# Mutations at the interface of a nanobody and a phosphoribohydrolase

The target was cytokinin riboside 5'-monophosphate phosphoribohydrolase from Mesangiospermae.

Target sequence: MHQRKAEMARHSDAFIALPGGYGTLEELLEVITWAQLGIHNKPVGLLNVDGYYNSLLAFIDKAVEDGFIQPYQRHIFVSAPNAKDLVQKLEVI

Starting nanobody, numbered sequentially along the chain: QLQLVESGGGLVQAGGSMRLSCAASRNVANAYRGWHRQAPGKQRELVAKIYLGQSSEADSVKGRFTISRDNTKNTVYLQMNSLKVEDTAVYYCAAFDREDDELYWGQGTQVTVSS

Predicted complex (target, then binder):
């Protein structure tokens, strides 16, 4: 069975948010919160194809600047503009 | 900007040992560091990683390869023992500094294991 998403999950046990709407955002924030609480230790990734999540990332960075999010909380997830780069980051963390 | 320079590769007989080094151009004591390899016709794969004194090696090399680091030299090492022909690949080191949010790669060093 060759499933690129499933294959990536089998090689780098991780949560990955693809481009999506409110449901995707809810799941992403939920797994970030789980990591903060120590419920899981899996890396969390955000696939930022064509800059889809640029505004979200800018908002999160502003929340860090304004003190609503601590730097260690911001570092719970990593992002990349394509799957290859994202998987490589997820594998090394 | 971060530069990574691998060294120590070359030709070795099966069953032999080899140590790879990866020097970083600046202090990266708090970066995630790793070794990856890419054999002909295959995808690049993680071989070993180390962060803040915690390390792990991929199952395919566990017990034979060991990653270590010397922060005074900004260098990580890959000790490779009991080498097999299947270990033949270009070996790349990696560094990921959360402050940069960038993954850096070296140029790679060839390891060739002959039977």
């Amino acid at each position: 069975m060759h499933q690129r998403k499933a294959e990536m999950a089998r090689h780098s046990d991780a949560f990955i948010a693809l481009p999506g709407g409110y449901g995707t955002l809810e799941e992403l924030l939920e797994v970030i919160t789980w990591a903060q609480l120590g419920i899981h230790n899996k890396p969390v990734g955000l696939l930022n194809v064509d800059g889809y999540y640029n505004s979200l990332l800018a908002f999160i960075d502003k929340a860090v600047e304004d003190g609503f999010i601590q730097p260690y909380q911001r570092h719970i997830f990593v992002s990349a503009p394509n799957a290859k780069d994202l998987v490589q980051k997820l594998e090394v963390i | 900007q971060l530069q990574l320079v691998e060294s120590g590769g070359g030709l070795v007989q099966a069953g032999g040992s080899m140590r790879l080094s990866c020097a970083a151009s600046r202090n990266v004591a708090n970066a995630y560091r790793g070794w990856h390899r890419q054999a002909p016709g295959k995808q690049r794969e993680l071989v070993a990683k180390i962060y803040l004194g915690q390390s792990s090696e991929a199952d395919s090399v566990k017990g034979r390869f060991t990653i270590s680091r010397d922060n005074t030299k900004n260098t990580v090492y890959l000790q490779m023992n009991s080498l097999k022909v299947e270990d033949t690949a270009v070996y790349y080191c990696a560094a990921f500094d959360r402050e940069d949010d960038e993954l850096y790669w070296g140029q790679g060093t060839q390891v060739t294991v002959s039977s």

All structures and binding effects described here were predicted by computation, and none was measured in an experiment.

1. In this model, Y32L with D101W appeared to leave the nanobody far worse at binding the target. In the starting design, Tyr32 of CDR1 rested against target Val92 and Ile93, and the backbone of Asp101 in CDR3 hydrogen-bonded to target Lys89. The variant could not be placed reliably on the target, so its contacts were unknown. Losing the ring at position 32 or adding a bulky indole at 101 could each have spoiled the fit. The starting design remained the current lead.

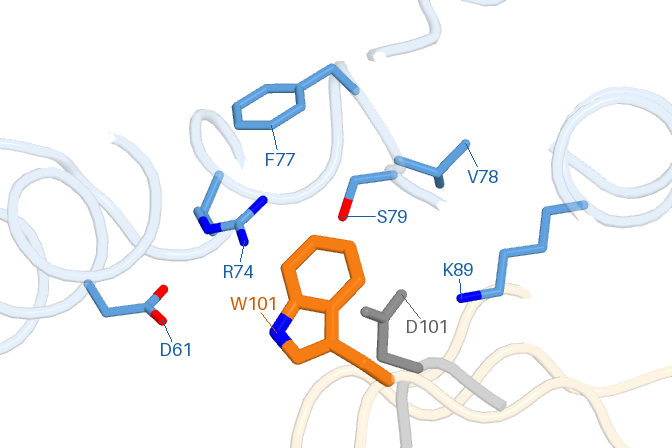
D101W is shown with target residues including Val78, Ser79 and Lys89, with the old side chain gray, the new one orange and the target's residues blue. Throughout, dashed lines are the polar contacts of just the one model drawn; the text goes by what most predictions agree on, which may be fewer bonds.

2. Following A31L and D101N, predicted binding was enhanced. Position 31 in CDR1 made no lasting contact as either alanine or leucine. Asn101 kept the backbone hydrogen bond to target Lys89 and added bonds to the Lys89 side chain and to the backbone and side chain of target Ser79. An amide can donate hydrogen bonds as well as accept them, whereas a carboxylate only accepts. This made D101N the likelier contributor, although it was not tested alone. Both mutations were carried forward.

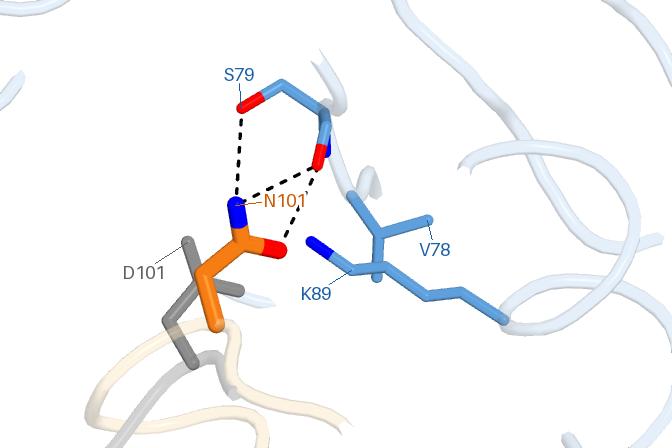
D101N is shown beside target Val78, Ser79 and Lys89.

3. Swapping in F96L, E99Y and E102P, all in CDR3, was predicted to make the nanobody a far weaker binder. Phe96 had lain against target Val78, Lys89, Val92 and Ile93, while Glu99 only grazed target His75 and Glu102 had no regular partner. No dependable binding geometry emerged for the variant. Proline may have distorted the loop by restricting its backbone, but the smaller side chain at 96 and the larger one at 99 were also possible causes. The current lead was kept.

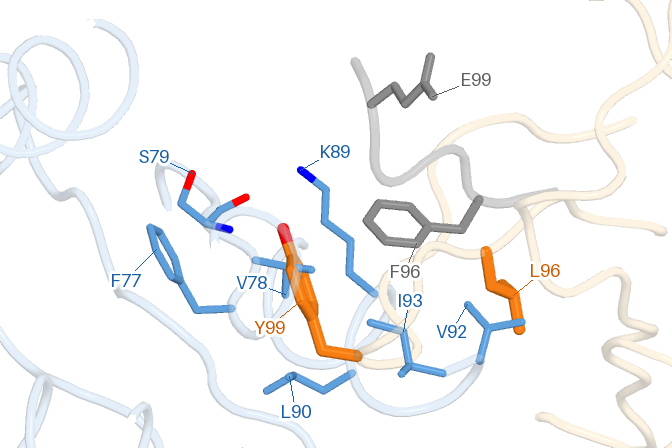
E99Y and F96L are overlaid on the earlier design's pose, near target Val78, Lys89, Val92 and Ile93.

4. The combination of Y32H, Q54R and E99R appeared beneficial to modelled binding. His32 preserved the packing that tyrosine had made with target Val92 and Ile93, and position 54 in CDR2 stayed out of steady contact. Arg99 settled against target His75, which glutamate had only brushed. Its long chain and flat guanidinium group suit contact with an imidazole ring, which may explain the gain, though the mutations were not separated. The variant became the current lead despite losing the side-chain hydrogen bond from binder Asn101 to target Lys89.

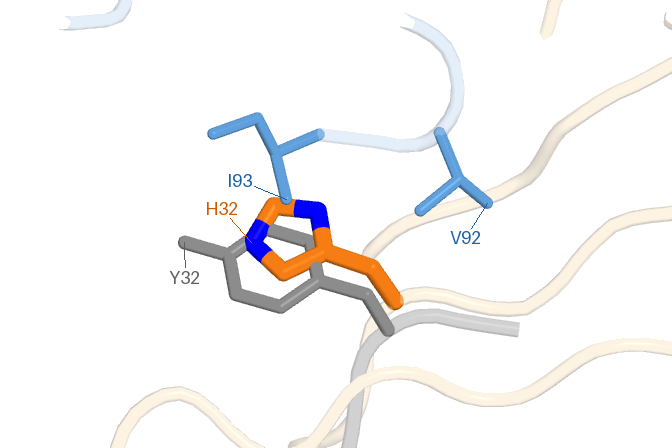
Y32H is shown with target Val92 and Ile93.

5. In the variant carrying G53T and F96L, the computed association with the target was stronger than in the current lead. Position 53 in CDR2 had no persistent contact before or after. Leu96 still met target Lys89, Val92 and Ile93 but no longer reached Val78, and binder Lys49 lost its hydrogen bond to the backbone of target Ile93. These losses did not explain the improvement. The result did show that position 96 needed no aromatic ring in this setting, so the outcome of variant 3 could not simply be blamed on leucine. Both mutations were retained.

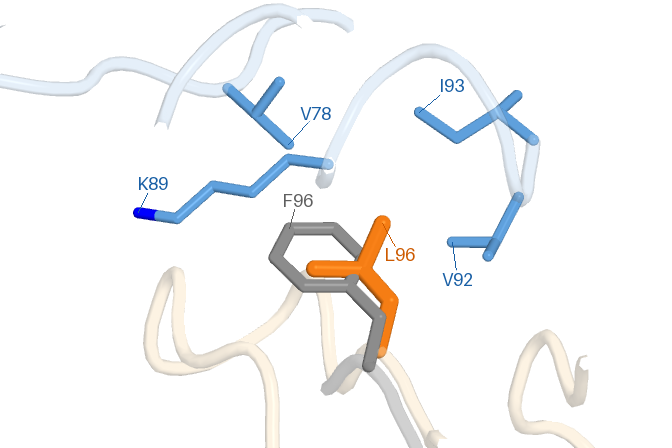
F96L is shown among target Val78, Lys89, Val92 and Ile93.

6. In this model, H32Y, R98K and R99E appeared to leave the nanobody much worse at binding. Arg98 in CDR3 had hydrogen-bonded to the backbone of target His75 and Ile76 and packed against His75 and Ile93, while its own backbone also bonded to His75. The variant had no trustworthy placement and was set aside. The mutations at 32 and 99 restored residues that earlier leads had tolerated, which cast suspicion on R98K: lysine keeps the charge but lacks arginine's planar array of donors. Those earlier leads had Phe96, however, so the reversions could also have mattered here.

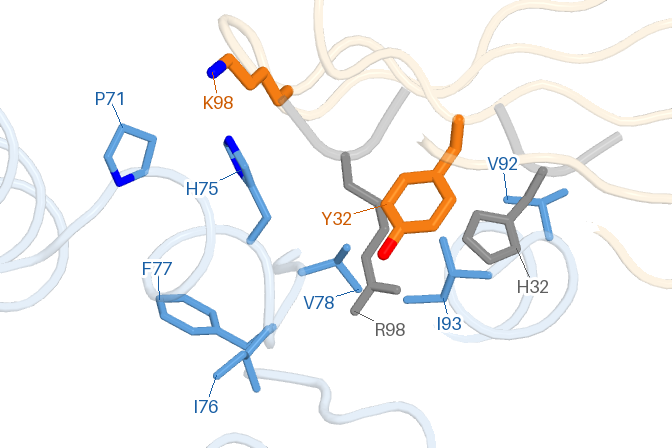
R98K and H32Y are shown with target residues including His75, Ile76, Val92 and Ile93.

7. Following K49R and R99L, predicted binding was reduced. Arg49 in CDR2 kept lysine's hydrogen bond to the backbone of target Glu91 and its contact with Val92, and also reached Ile93. Leu99 still lay against target His75, and framework Trp105 gained a contact with target Gln88. The contacts therefore offered no clear reason for the decline, a reminder that touching more of a target need not help. Neither mutation was adopted.

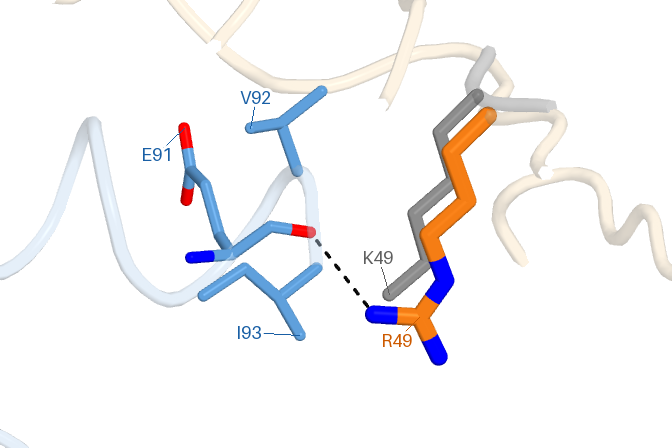
K49R is shown beside target Glu91, Val92 and Ile93.

8. R98F with R99G appeared highly detrimental to modelled binding. Phe98 leaned on target Arg74, His75 and Val78 but made none of arginine's hydrogen bonds, and Gly99 lost touch with His75. Elsewhere, binder His32 and Tyr51 gained hydrogen bonds to target His75, and framework Leu46 parted from target Glu91. Binder Lys49 left target Val92 and moved its hydrogen bond from the backbone of Glu91 to that of Ile93. Such widespread changes suggested that, without these arginines, the nanobody slid into a less favorable position. The current lead stood.

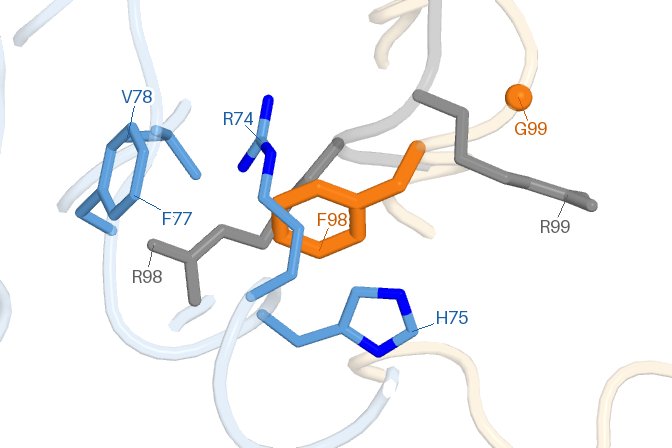
R98F and R99G are shown with target Arg74, His75, Phe77 and Val78, with the earlier binder overlaid on the variant's pose.

9. Swapping in V28I and D100E was predicted to make the nanobody a stronger binder. Each mutation added a single carbon, in CDR1 and CDR3 respectively, and neither position held a steady target contact before or after. Nevertheless, binder Asn101 regained its side-chain hydrogen bond to target Lys89, and binder Trp105 came against target Gln88. The benefit was plausibly indirect, arising from a small adjustment of the loops. Both mutations passed into the current lead.

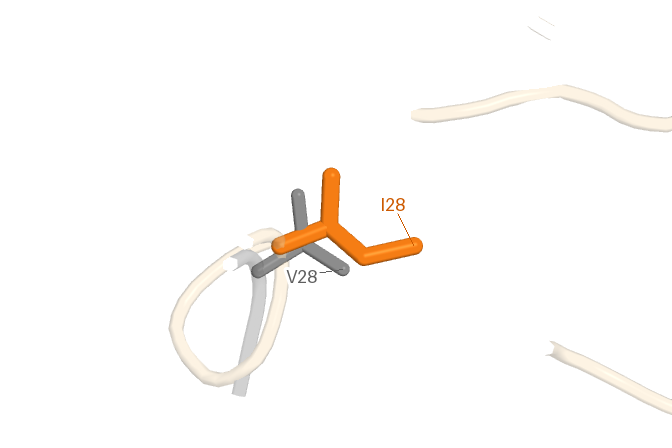
V28I is shown, with no target residue near enough to be drawn.

10. In the variant carrying L96M and R98Y, the computed association was far weaker than in the current lead, which was kept. Leu96 had fitted against target Lys89, Val92 and Ile93, and Arg98 had bonded to the backbone of target His75 and Ile76. The variant yielded no reliable complex. Methionine is a fairly conservative replacement for leucine, whereas tyrosine cannot reproduce a guanidinium group's hydrogen bonding, so position 98 was the likelier source of trouble.

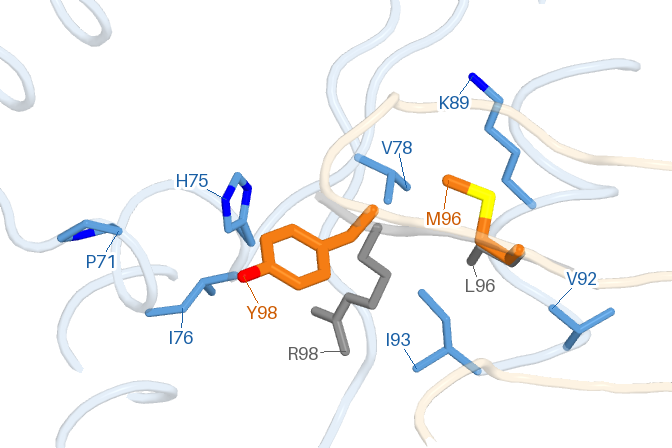
R98Y and L96M are overlaid on the earlier design's pose, near target His75, Ile76, Lys89, Val92 and Ile93.

11. In this model, R98L with R99K appeared to leave the nanobody worse at binding. Leu98 and Lys99 both touched target His75, but position 98 gave up its hydrogen bonds to the target backbone and its contact with Ile93. Binder Asn101 also stopped packing against target Ser79. Nonpolar contact at 98 seemed an incomplete substitute for the polar bonds, although R99K may have shared in the loss. The mutations were not retained.

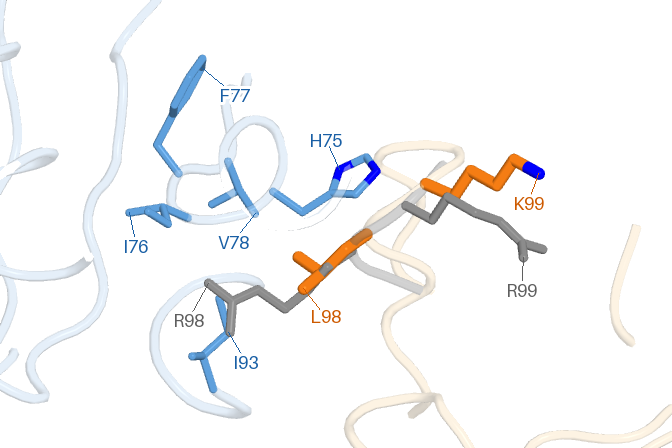
R98L and R99K are shown with target residues including His75, Ile76 and Ile93.

12. Following L96S and R98K, predicted binding was sharply reduced. No convincing arrangement on the target was found, so only the former contacts could guide interpretation. Serine put a small polar group where leucine had covered target Val92 and Ile93, and lysine may have been unable to bridge the backbone of target His75 and Ile76 as arginine had. Either change could have been costly, and the current lead was unchanged.

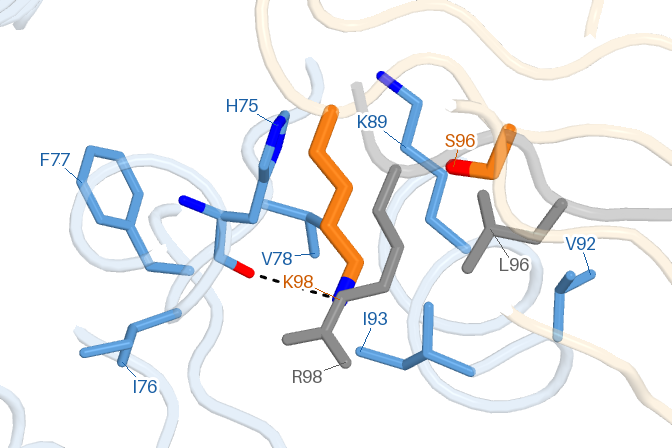
R98K and L96S are shown with target residues including His75, Ile76, Lys89 and Val92.

13. Swapping in Y51H, S55T and S56D was predicted to leave the nanobody about as good a binder as before. None of these CDR2 positions engaged the target consistently with either the old or the new residue. That probably explained why a smaller ring, an extra methyl group and a new negative charge together made little difference. The current lead was kept without them.

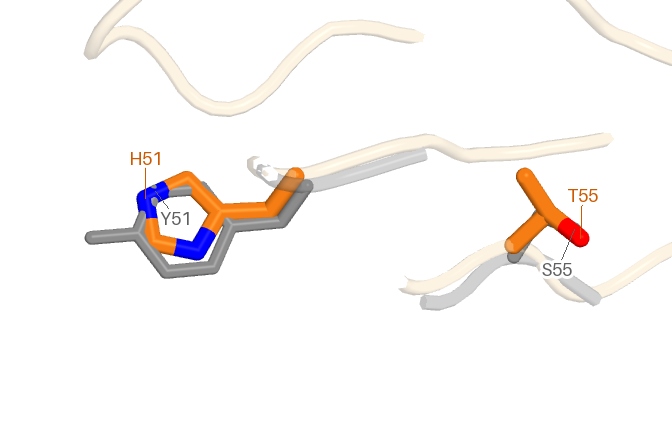
Y51H and S55T are shown, with no target residue close enough to appear.

14. L96G with R98Y appeared severely detrimental to modelled binding. Glycine removed the side chain that had met target Lys89, Val92 and Ile93, and tyrosine replaced the arginine that had held the target's His75 and Ile76 backbone. The variant could not be positioned with confidence and was dropped. Tyr98 had now fared badly alongside both methionine and glycine at 96, which was consistent with a need for arginine but left the separate cost of losing leucine unknown.

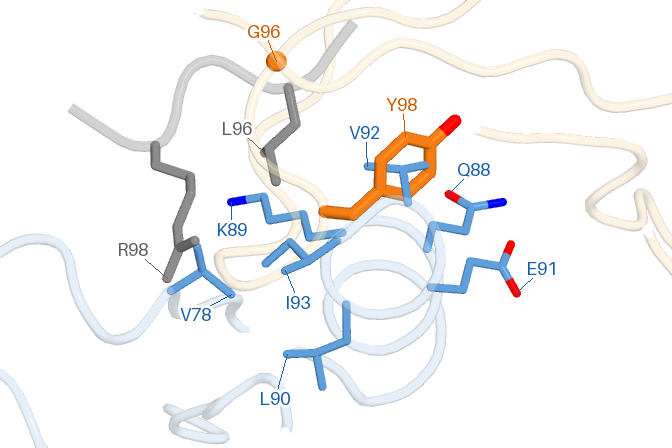
R98Y and L96G are overlaid on the earlier design's pose, near target Val78, Lys89, Val92 and Ile93.

15. In the variant carrying R98M and R99L, the computed association was weaker than in the current lead. Met98 lay along target His75, Val78 and Ile93, and Leu99 maintained contact with His75. Flexible methionine thus supplied packing, but it could not donate hydrogen bonds to the target backbone. R99L had also been present in the decline of variant 7, so either mutation might have contributed. Neither was carried forward.

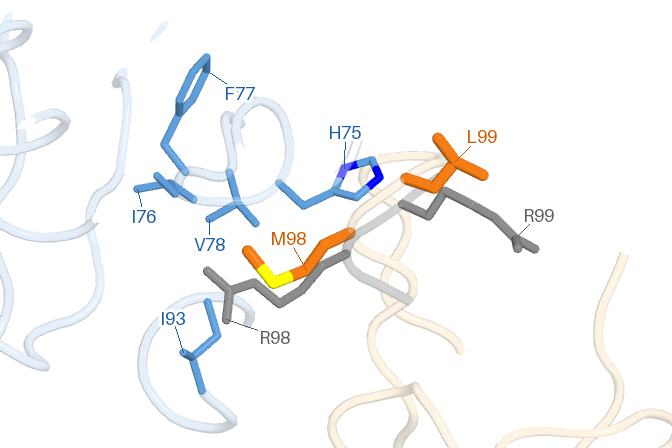
R98M and R99L are shown with target residues including His75, Val78 and Ile93.

16. In this model, K49I with R98L appeared to leave the nanobody far worse at binding. Lys49 had bonded to the backbone of target Glu91 and rested on Val92, while Arg98 had bonded to the backbone of target His75 and Ile76. With both donors replaced by hydrocarbon, no credible complex emerged, and the current lead stayed. Variant 11 had carried R98L with a smaller penalty, suggesting that Lys49 mattered in its own right, although the two variants also differed at 99.

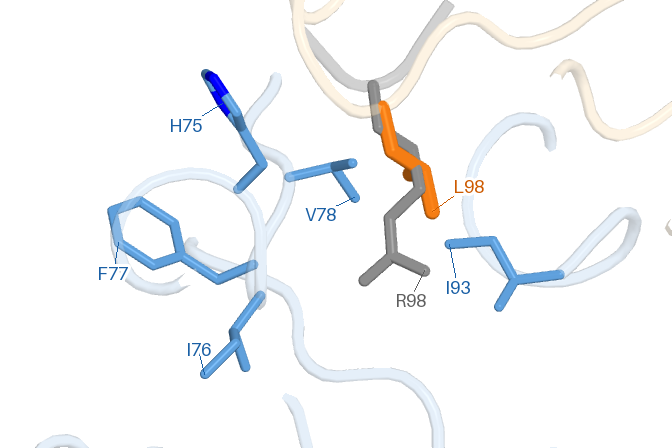
R98L is overlaid on the earlier design's pose, near target His75, Ile76 and Ile93.

The best design overall was variant 9, which was predicted to bind far better than the starting nanobody and had a confidently modelled interface. It carried V28I, A31L, Y32H, G53T, Q54R, F96L, E99R, D100E and D101N.

Final sequence: QLQLVESGGGLVQAGGSMRLSCAASRNIANLHRGWHRQAPGKQRELVAKIYLTRSSEADSVKGRFTISRDNTKNTVYLQMNSLKVEDTAVYYCAALDRRENELYWGQGTQVTVSS

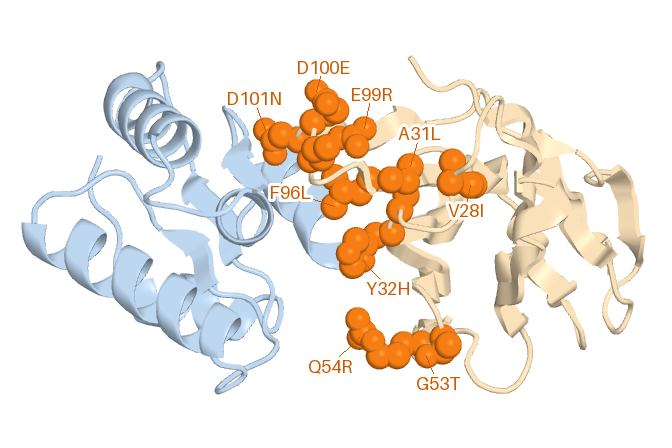
The whole final complex is shown with the target pale blue, the binder pale orange and the side chains that differ from the start as orange spheres.

The predictions favored a binder that offered hydrogen bonds to the target's backbone. Binder Arg98 served the target loop at His75 and Ile76, Lys49 served the helix at Glu91, and the amide of Asn101 linked strand residue Ser79 with helix residue Lys89. Around these bonds, the predictions favored covering target Val92 and Ile93 with a ring at binder position 32, histidine or tyrosine, and a sizeable hydrophobic residue at 96, leucine or phenylalanine. The best design used histidine and leucine, with Arg99 against target His75. Binder Leu103 and Trp105 covered target Gln88, and framework His36 and Leu46 met target Glu91, although these positions were never varied.

The clearest change to avoid was replacing Arg98. Every variant that did so lost predicted binding, whether the substitute was aromatic, aliphatic or lysine, though each also carried another mutation. With the same caution, the predictions disfavored replacing Lys49, shrinking position 96 to serine or glycine, and the combinations that introduced Leu32 with Trp101 or Tyr99 with Pro102. They allowed more freedom at CDR1 and CDR2 positions that lay out of contact with the target.